# Antibody loops on the helices of an Hpt domain

The target was an Hpt domain-containing protein from an unclassified Anaerocolumna, possibly one domain of a larger protein. Its site was mostly helical, mixing acidic and nonpolar side chains with a few basic and polar ones.

Target sequence: MDEIIVDIYSFRKDAGLDYDTLKELYFIFAEEIIQEKNEINTYLEQNKAEELLPVVHKMKGIASSYRTPVILEIAVGLESKLKNKDFDTLEPVINQLNKAIAQVADAIALYFQN

Starting antibody Fv: VH: EVKLEESGGGLVQPGGSMKLSCAASGFNLSLFRMDWVRQSPEKGLEWVAEIGYKKRDYAIHYAESVKGRFTVSRDDSKSSVYLQMNSLRAEDTGIYYCSGIRSRYWGQGTLVTVSA VL: QVVLTQSPGIMSASPGEKVTITCSASSSVSLMYWFQQKPGTSPKLWIYSASNLISGVPARFRGSGSGTSYSLTISRMEAEDAATYYCQQAFDYPYTFGGGTKLEIK

Predicted starting complex, target first:
Amino acid sequence: MDEIIVDIYSFRKDAGLDYDTLKELYFIFAEEIIQEKNEINTYLEQNKAEELLPVVHKMKGIASSYRTPVILEIAVGLESKLKNKDFDTLEPVINQLNKAIAQVADAIALYFQN
Amino acid sequence: EVKLEESGGGLVQPGGSMKLSCAASGFNLSLFRMDWVRQSPEKGLEWVAEIGYKKRDYAIHYAESVKGRFTVSRDDSKSSVYLQMNSLRAEDTGIYYCSGIRSRYWGQGTLVTVSA
Amino acid sequence: QVVLTQSPGIMSASPGEKVTITCSASSSVSLMYWFQQKPGTSPKLWIYSASNLISGVPARFRGSGSGTSYSLTISRMEAEDAATYYCQQAFDYPYTFGGGTKLEIK
């Protein structure tokens, strides 16, 4: 039951983009998701868990759009915790998110090496 | 080949209205957020509005200078994005571009002149 | 709202000279984008995420910076590099552009 890390092939087919445009788009996506991760970690460090929901909601939308199910699934879970004000259990989930983002960034880099 | 083409610009009096269109081809518009950006000699490049797509809940954002006067919309079945501009002012004069795929592609622009 | 201040507003450079254009943000921004625009044409995305060149951009271009301070550098000016360059932040709404730097060839 291995998760697809990022489904770039499917996205390329659906979007109708050439290889070079797709590469640039995914590198921009990777930088954006890393920045959203940094924003999440900053809010957590500042004990501002209530500010996380808009950022996590944005991340969920982007992860869905770029076919990154591992990030999407974690973001959905994190969003649920935030909506239920379950703030005491966020750090393990955010640690999972950080790892998933690194995995996706690596997968994107590897895909476009070939 | 990705192509964006704006249309609908022209001369309009202050207080008037105008609707701009952006026709997209060569890619599936329904997967991308799209932006309107304008350019004038006085202010240079100025972001105007963004409209999201289905997976972003069609989220819409406006620059403060146009909020309440401009409405962005899309029709993915026609591969088009629109900007309805109402209560136009002289400072709205400029070239209006549509831009997409993370600003990788821009149309040629359409000139809007707001003058008495 | 984040104000981006570009410097200089206009400059000239001889072929082969190193050119540096700066973009200063009123508050910390995460990522900076650079556009090149030649007269009569629309802007072209040139550098994304502060330092990554768009495919087809000559290797003599370099982007750098973080936080509030960003720059675009051309290691050896060429005539085709004469254009206006804009920085942009497109992470926090409203998106904002710098005022532009017009780069002319001597």

All structures and binding effects described here came from computation, not experiment. Residues are numbered sequentially along each chain, without an antibody numbering scheme. Each variant was built on and compared with the reference, the best design up to that point.

## Around target Glu32 and Gln35

Heavy-chain R33Y with D57N ranked far worse than the starting design. Heavy-chain Arg33 had formed a salt bridge with target Glu32, and Asp57 a hydrogen bond with target His57. Both charges were removed, but the variant could not be docked reliably, leaving the cause uncertain.

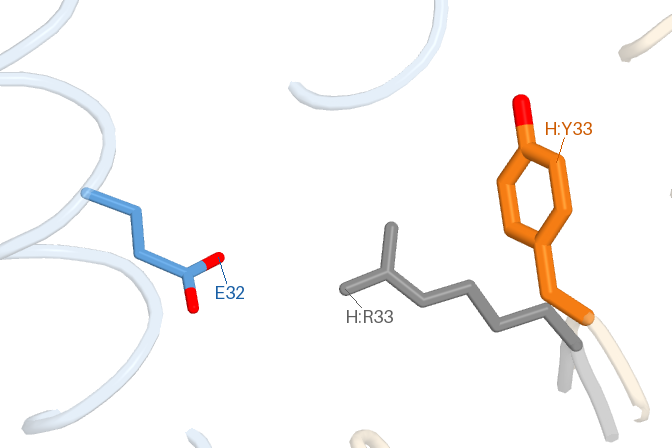
Heavy-chain R33Y near target Glu32, with the old side chain gray, the new one orange and target residues blue. Dashes in these pictures mark polar contacts in a single prediction; the text goes by what most predictions agree on, which may be fewer bonds.

Light-chain F91Y improved predicted binding and became the reference. The phenylalanine had rested against target Gln35 and Glu36. Tyrosine kept the Gln35 contact and hydrogen-bonded to target Glu39, suggesting that a hydroxyl suited this acidic surface.

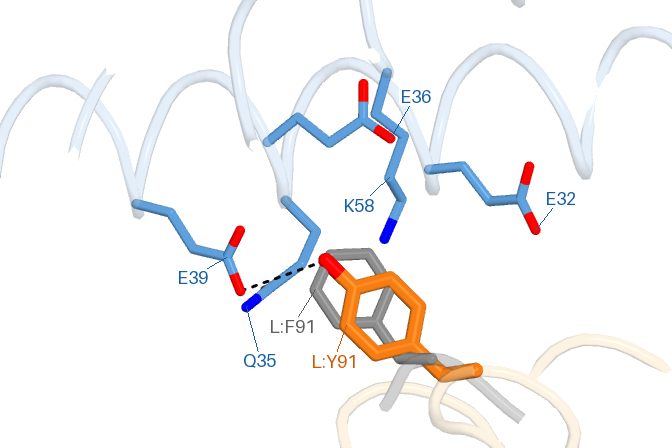
Light-chain F91Y with target Gln35, Glu36 and Glu39.

Heavy-chain R102S plus light-chain D92T underperformed badly in silico. Heavy-chain Arg102 had lain across target Leu25 and Ile28 and paired with Glu32, whereas light-chain Asp92 had no consistent partner. Serine's short reach was the likelier problem, though the model offered no dependable complex to inspect.

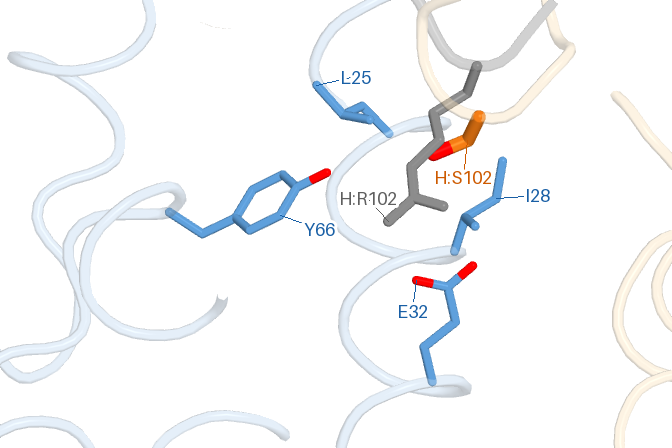
Heavy-chain R102S with target Leu25, Ile28 and Glu32.

## The nonpolar patch at target Ala15, Leu17 and Leu25

Heavy-chain L31A and I101V together greatly reduced predicted binding. Heavy-chain Leu31 had covered target Asp14 and Ala15, and Ile101 had covered Leu17 and Leu25. Shortening both may have left the patch underfilled, but the variant's placement was too uncertain to tell.

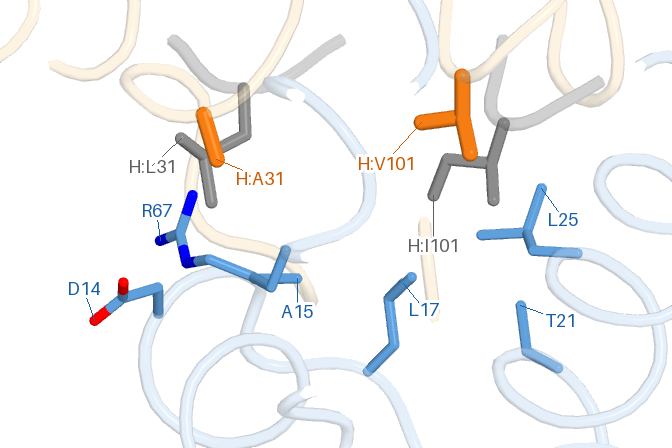
Heavy-chain L31A and I101V with target Asp14, Ala15, Leu17 and Leu25.

Combining heavy-chain I101S and Y105T also ranked far worse, with no trustworthy binding mode. Serine put a small polar group where isoleucine had met two target leucines. Threonine replaced a tyrosine that had both touched and hydrogen-bonded to target Thr21. Either change could have been responsible.

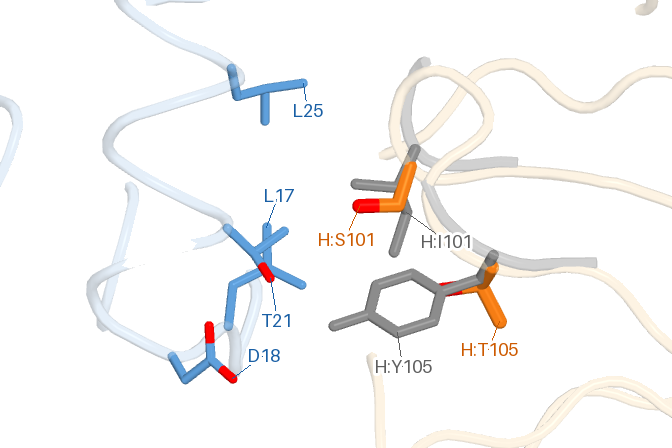
Heavy-chain I101S and Y105T laid onto the earlier design's pose, with target Leu17, Thr21 and Leu25.

## CDR-H2, CDR-H1 and CDR-L1

Heavy-chain Y53F with R56F outperformed the reference in silico, and both were carried forward. Position 53 gave up its hydrogen bond to target Ser65 but stayed against that residue. At position 56, arginine had touched target Gly61, while phenylalanine spread across Lys58, Gly61 and Ile62. Glycine leaves a helix surface open, which may have suited a flat ring, although neither substitution was tested alone.

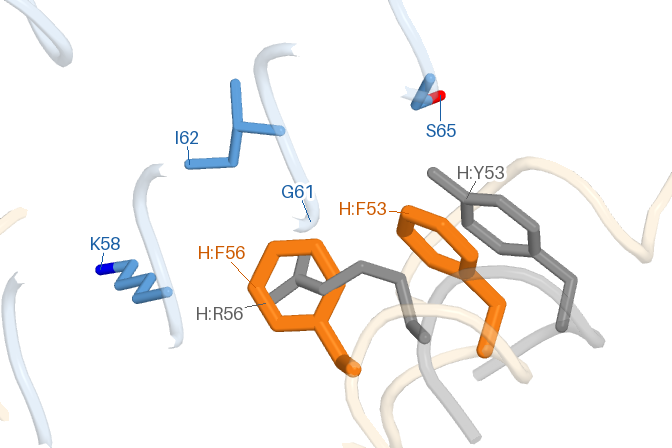
Heavy-chain R56F and Y53F with target Lys58, Gly61, Ile62 and Ser65.

Predicted binding fell with heavy-chain F32L and light-chain L31Y. Heavy-chain Phe32 had nestled among target Phe11, Ala15, Leu17 and Leu25, but leucine only grazed Phe11 and Leu25. The light-chain tyrosine exchanged contacts with target Glu31 for Gln35 and a hydrogen bond to Glu36, and heavy-chain Arg33 lost its salt bridge. The new polar contacts apparently did not make up for these losses.

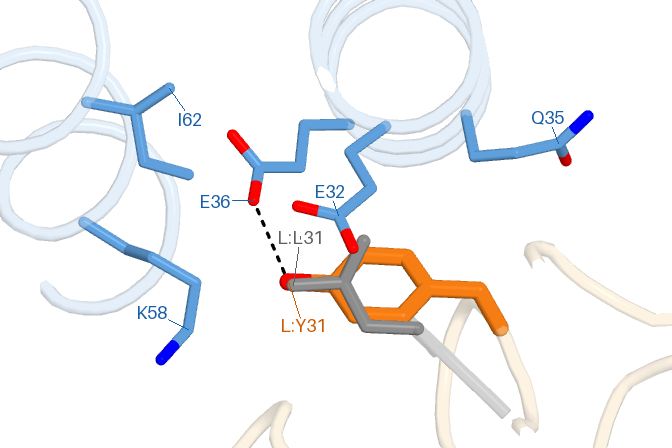
Light-chain L31Y with target Glu32, Gln35 and Glu36, the old binder laid onto the new pose.

## Along the target helix bearing Glu24 and Ile28

Light-chain Y48L with S55I ranked far worse. Light-chain Tyr48, a framework residue, had spanned target Glu24, Phe27 and Ile28, whereas leucine met Ile28 and Glu31. Isoleucine at position 55 kept the backbone hydrogen bond to target Glu24 but lost serine's bond to Asp20. Losing a broad ring and placing a nonpolar group beside acids may both have hurt.

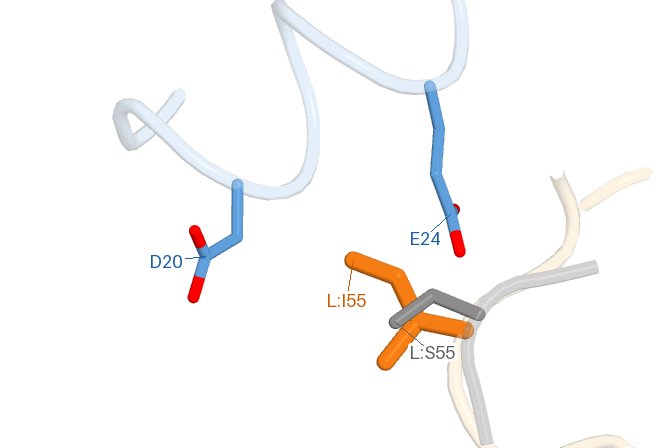
Light-chain S55I with target Asp20 and Glu24, the old binder laid onto the new pose.

Heavy-chain R33A plus R102S was expected to reduce affinity sharply. This removed both arginines that had paired with target Glu32, along with Arg102's cover of Leu25 and Ile28. No convincing complex emerged, so the two effects could not be separated.

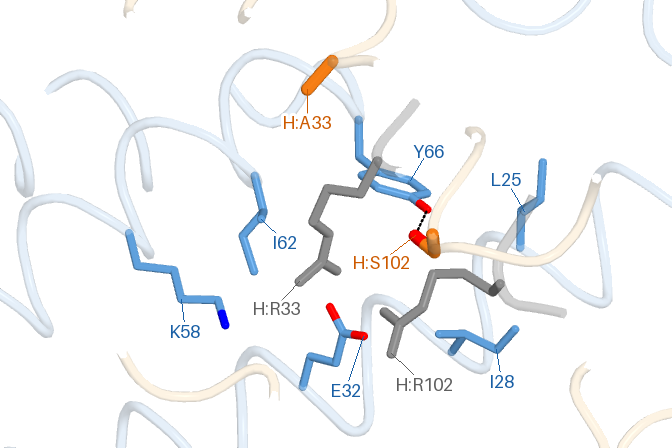
Heavy-chain R102S and R33A with target Leu25, Ile28 and Glu32.

Heavy-chain R104L with light-chain A90L ranked better and became the reference. Heavy-chain Arg104 had formed a salt bridge with target Glu24; leucine instead lay against Glu24, Leu25 and Ile28. Light-chain position 90 had no stable target contact before or after, though an indirect effect remained possible. Heavy-chain Arg33 also lost its Glu32 bridge, suggesting that nonpolar burial could outweigh some ion pairs here.

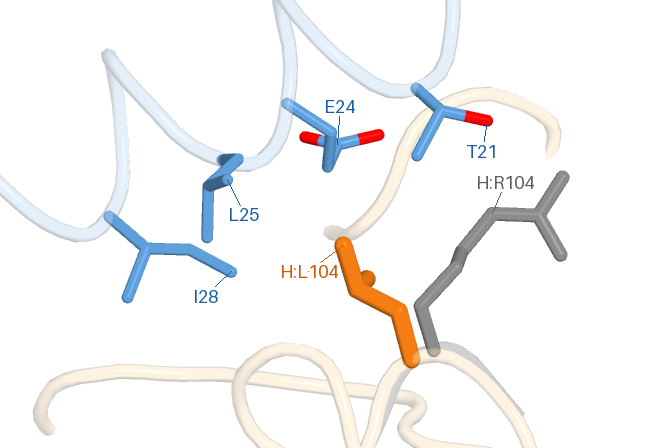
Heavy-chain R104L with target Glu24, Leu25 and Ile28.

## Across the heavy-chain loops and CDR-L2

Heavy-chain N28P with light-chain S49D greatly reduced predicted binding and left the docking unresolved. Heavy-chain Asn28 had hydrogen-bonded to the backbone of target Asp14 and Ala15, and proline has neither its side-chain amide nor its backbone NH. Light-chain Ser49 had skimmed target Glu31, which an aspartate might repel.

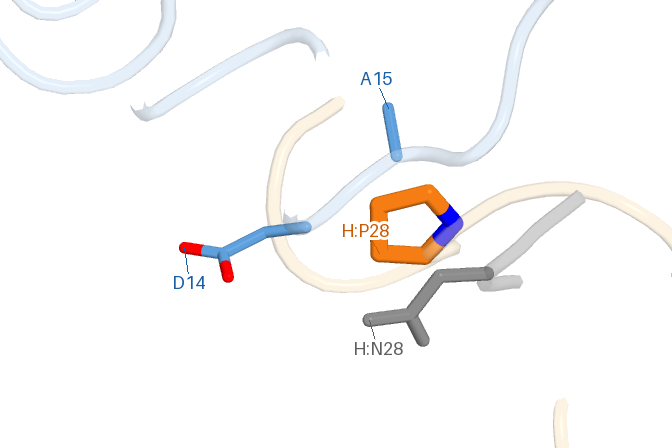
Heavy-chain N28P with target Asp14 and Ala15.

Heavy-chain R102G and light-chain L53F underperformed the reference in silico. Glycine lost the salt bridge to target Glu32 and made only faint contact with Leu25 and Ile28. Light-chain position 53 went from brushing target Glu24 to no lasting contact. The arginine again looked useful, although this drop was milder than with R102S, hinting that the accompanying substitutions or the different reference also mattered.

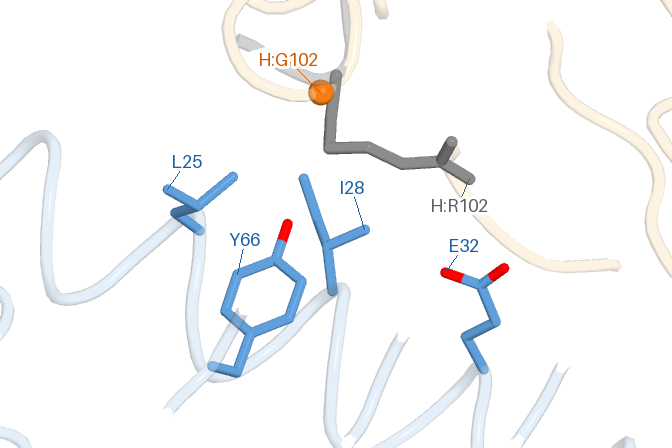
Heavy-chain R102G with target Leu25, Ile28 and Glu32.

Heavy-chain K55P with I101L was expected to enhance affinity, and the pair joined the reference. Proline gave up lysine's hydrogen bond to target Ser64 but sat against both Gly61 and Ser64, and may have stiffened the loop. Leucine at position 101 reached target Leu17 as well as Leu25, where the reference's isoleucine had met only Leu25. Heavy-chain Phe53 also regained contact with target Ser65. Closer fit at either patch could explain the gain.

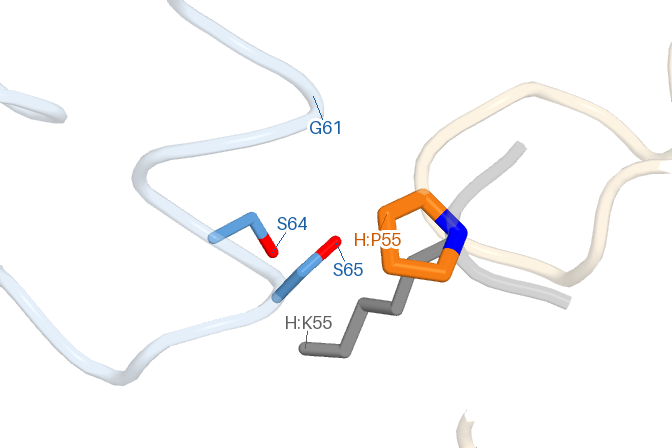
Heavy-chain K55P with target Gly61, Ser64 and Ser65.

## The light-chain edge

Light-chain L31N left predicted binding essentially unchanged and was not kept. Leucine had leaned on target Glu32 and Gln35, while asparagine scarcely reached Glu32. That packing seemed to matter little, unless a new backbone hydrogen bond between light-chain Tyr91 and target Lys58 compensated.

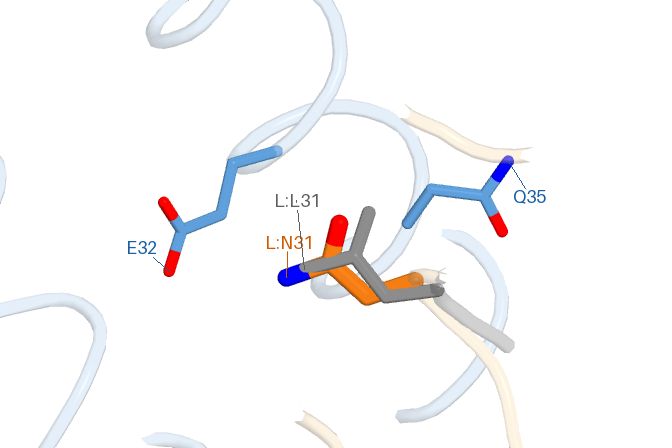
Light-chain L31N with target Glu32 and Gln35.

Light-chain L53Q ranked about level with the reference, which stayed in place. Both side chains made only glancing contact with target Glu24, as would fit a peripheral position.

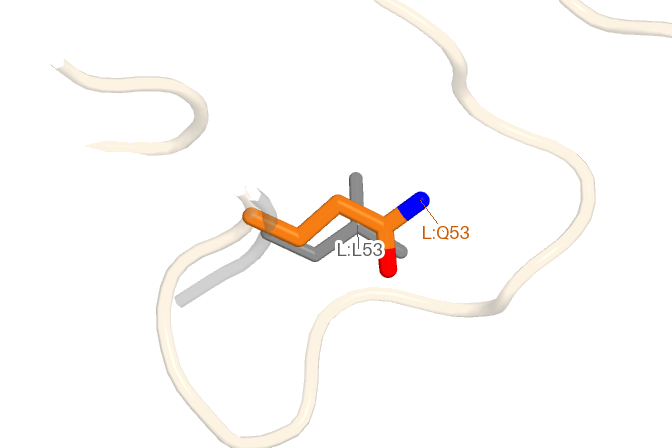
Light-chain L53Q, with no target residue close enough to be drawn.

With light-chain N52K, predicted binding was again about the same, and the substitution was left out. Lysine kept asparagine's contact with target Glu31 and added a salt bridge. Such pairs often gain little at an interface edge, where water competes for both charges.

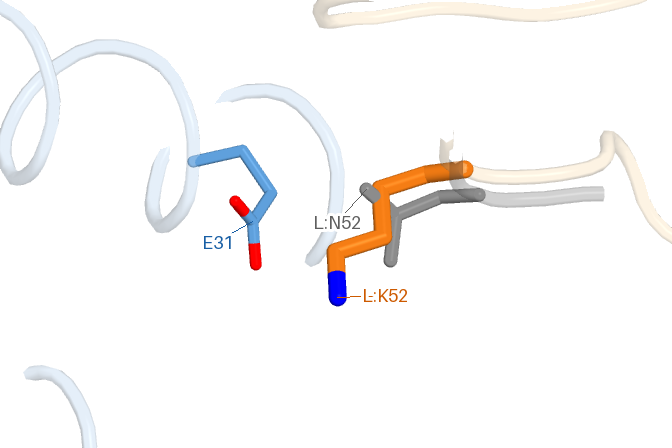
Light-chain N52K with target Glu31.

## The whole interface

The best design carried heavy-chain Y53F, K55P, R56F, I101L and R104L, plus light-chain A90L and F91Y. It ranked far better than the start, with a confidently modelled interface.

Its sequence: VH: EVKLEESGGGLVQPGGSMKLSCAASGFNLSLFRMDWVRQSPEKGLEWVAEIGFKPFDYAIHYAESVKGRFTVSRDDSKSSVYLQMNSLRAEDTGIYYCSGLRSLYWGQGTLVTVSA VL: QVVLTQSPGIMSASPGEKVTITCSASSSVSLMYWFQQKPGTSPKLWIYSASNLISGVPARFRGSGSGTSYSLTISRMEAEDAATYYCQQLYDYPYTFGGGTKLEIK

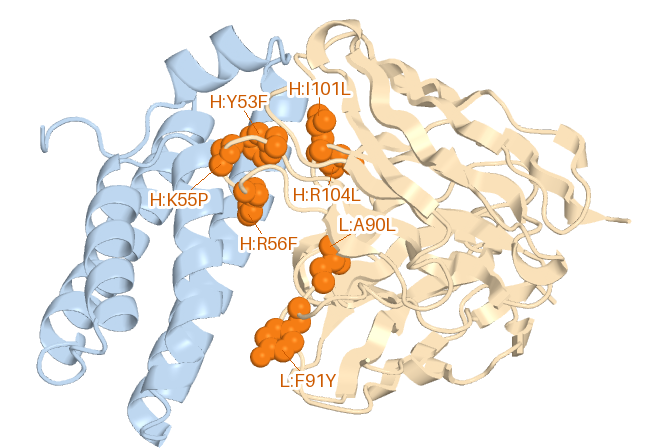
The final complex, with the target pale blue, the binder pale orange and side chains that differ from the start as orange spheres.

Although most substitutions were tested in pairs, the predictions favored full nonpolar coverage from target Phe11 to Ile28. Heavy-chain Leu31, Phe32, Leu101 and Leu104 supplied it, with light-chain Tyr48 alongside. Heavy-chain Arg102 both covered that surface and paired with target Glu32. Over target Gly61 to Ser65, the preferred residues were rings: heavy-chain Phe53, Pro55 and Phe56.

The favored polar contacts came from heavy-chain Asn28 at the target's Asp14–Ala15 backbone, heavy-chain Tyr105 at Thr21, light-chain Ser55 at Glu24 and light-chain Tyr91 at Glu39. The predictions argued against shrinking the central side chains or removing these hydrogen-bonding groups, and showed no clear reward for an extra salt bridge to target Glu31.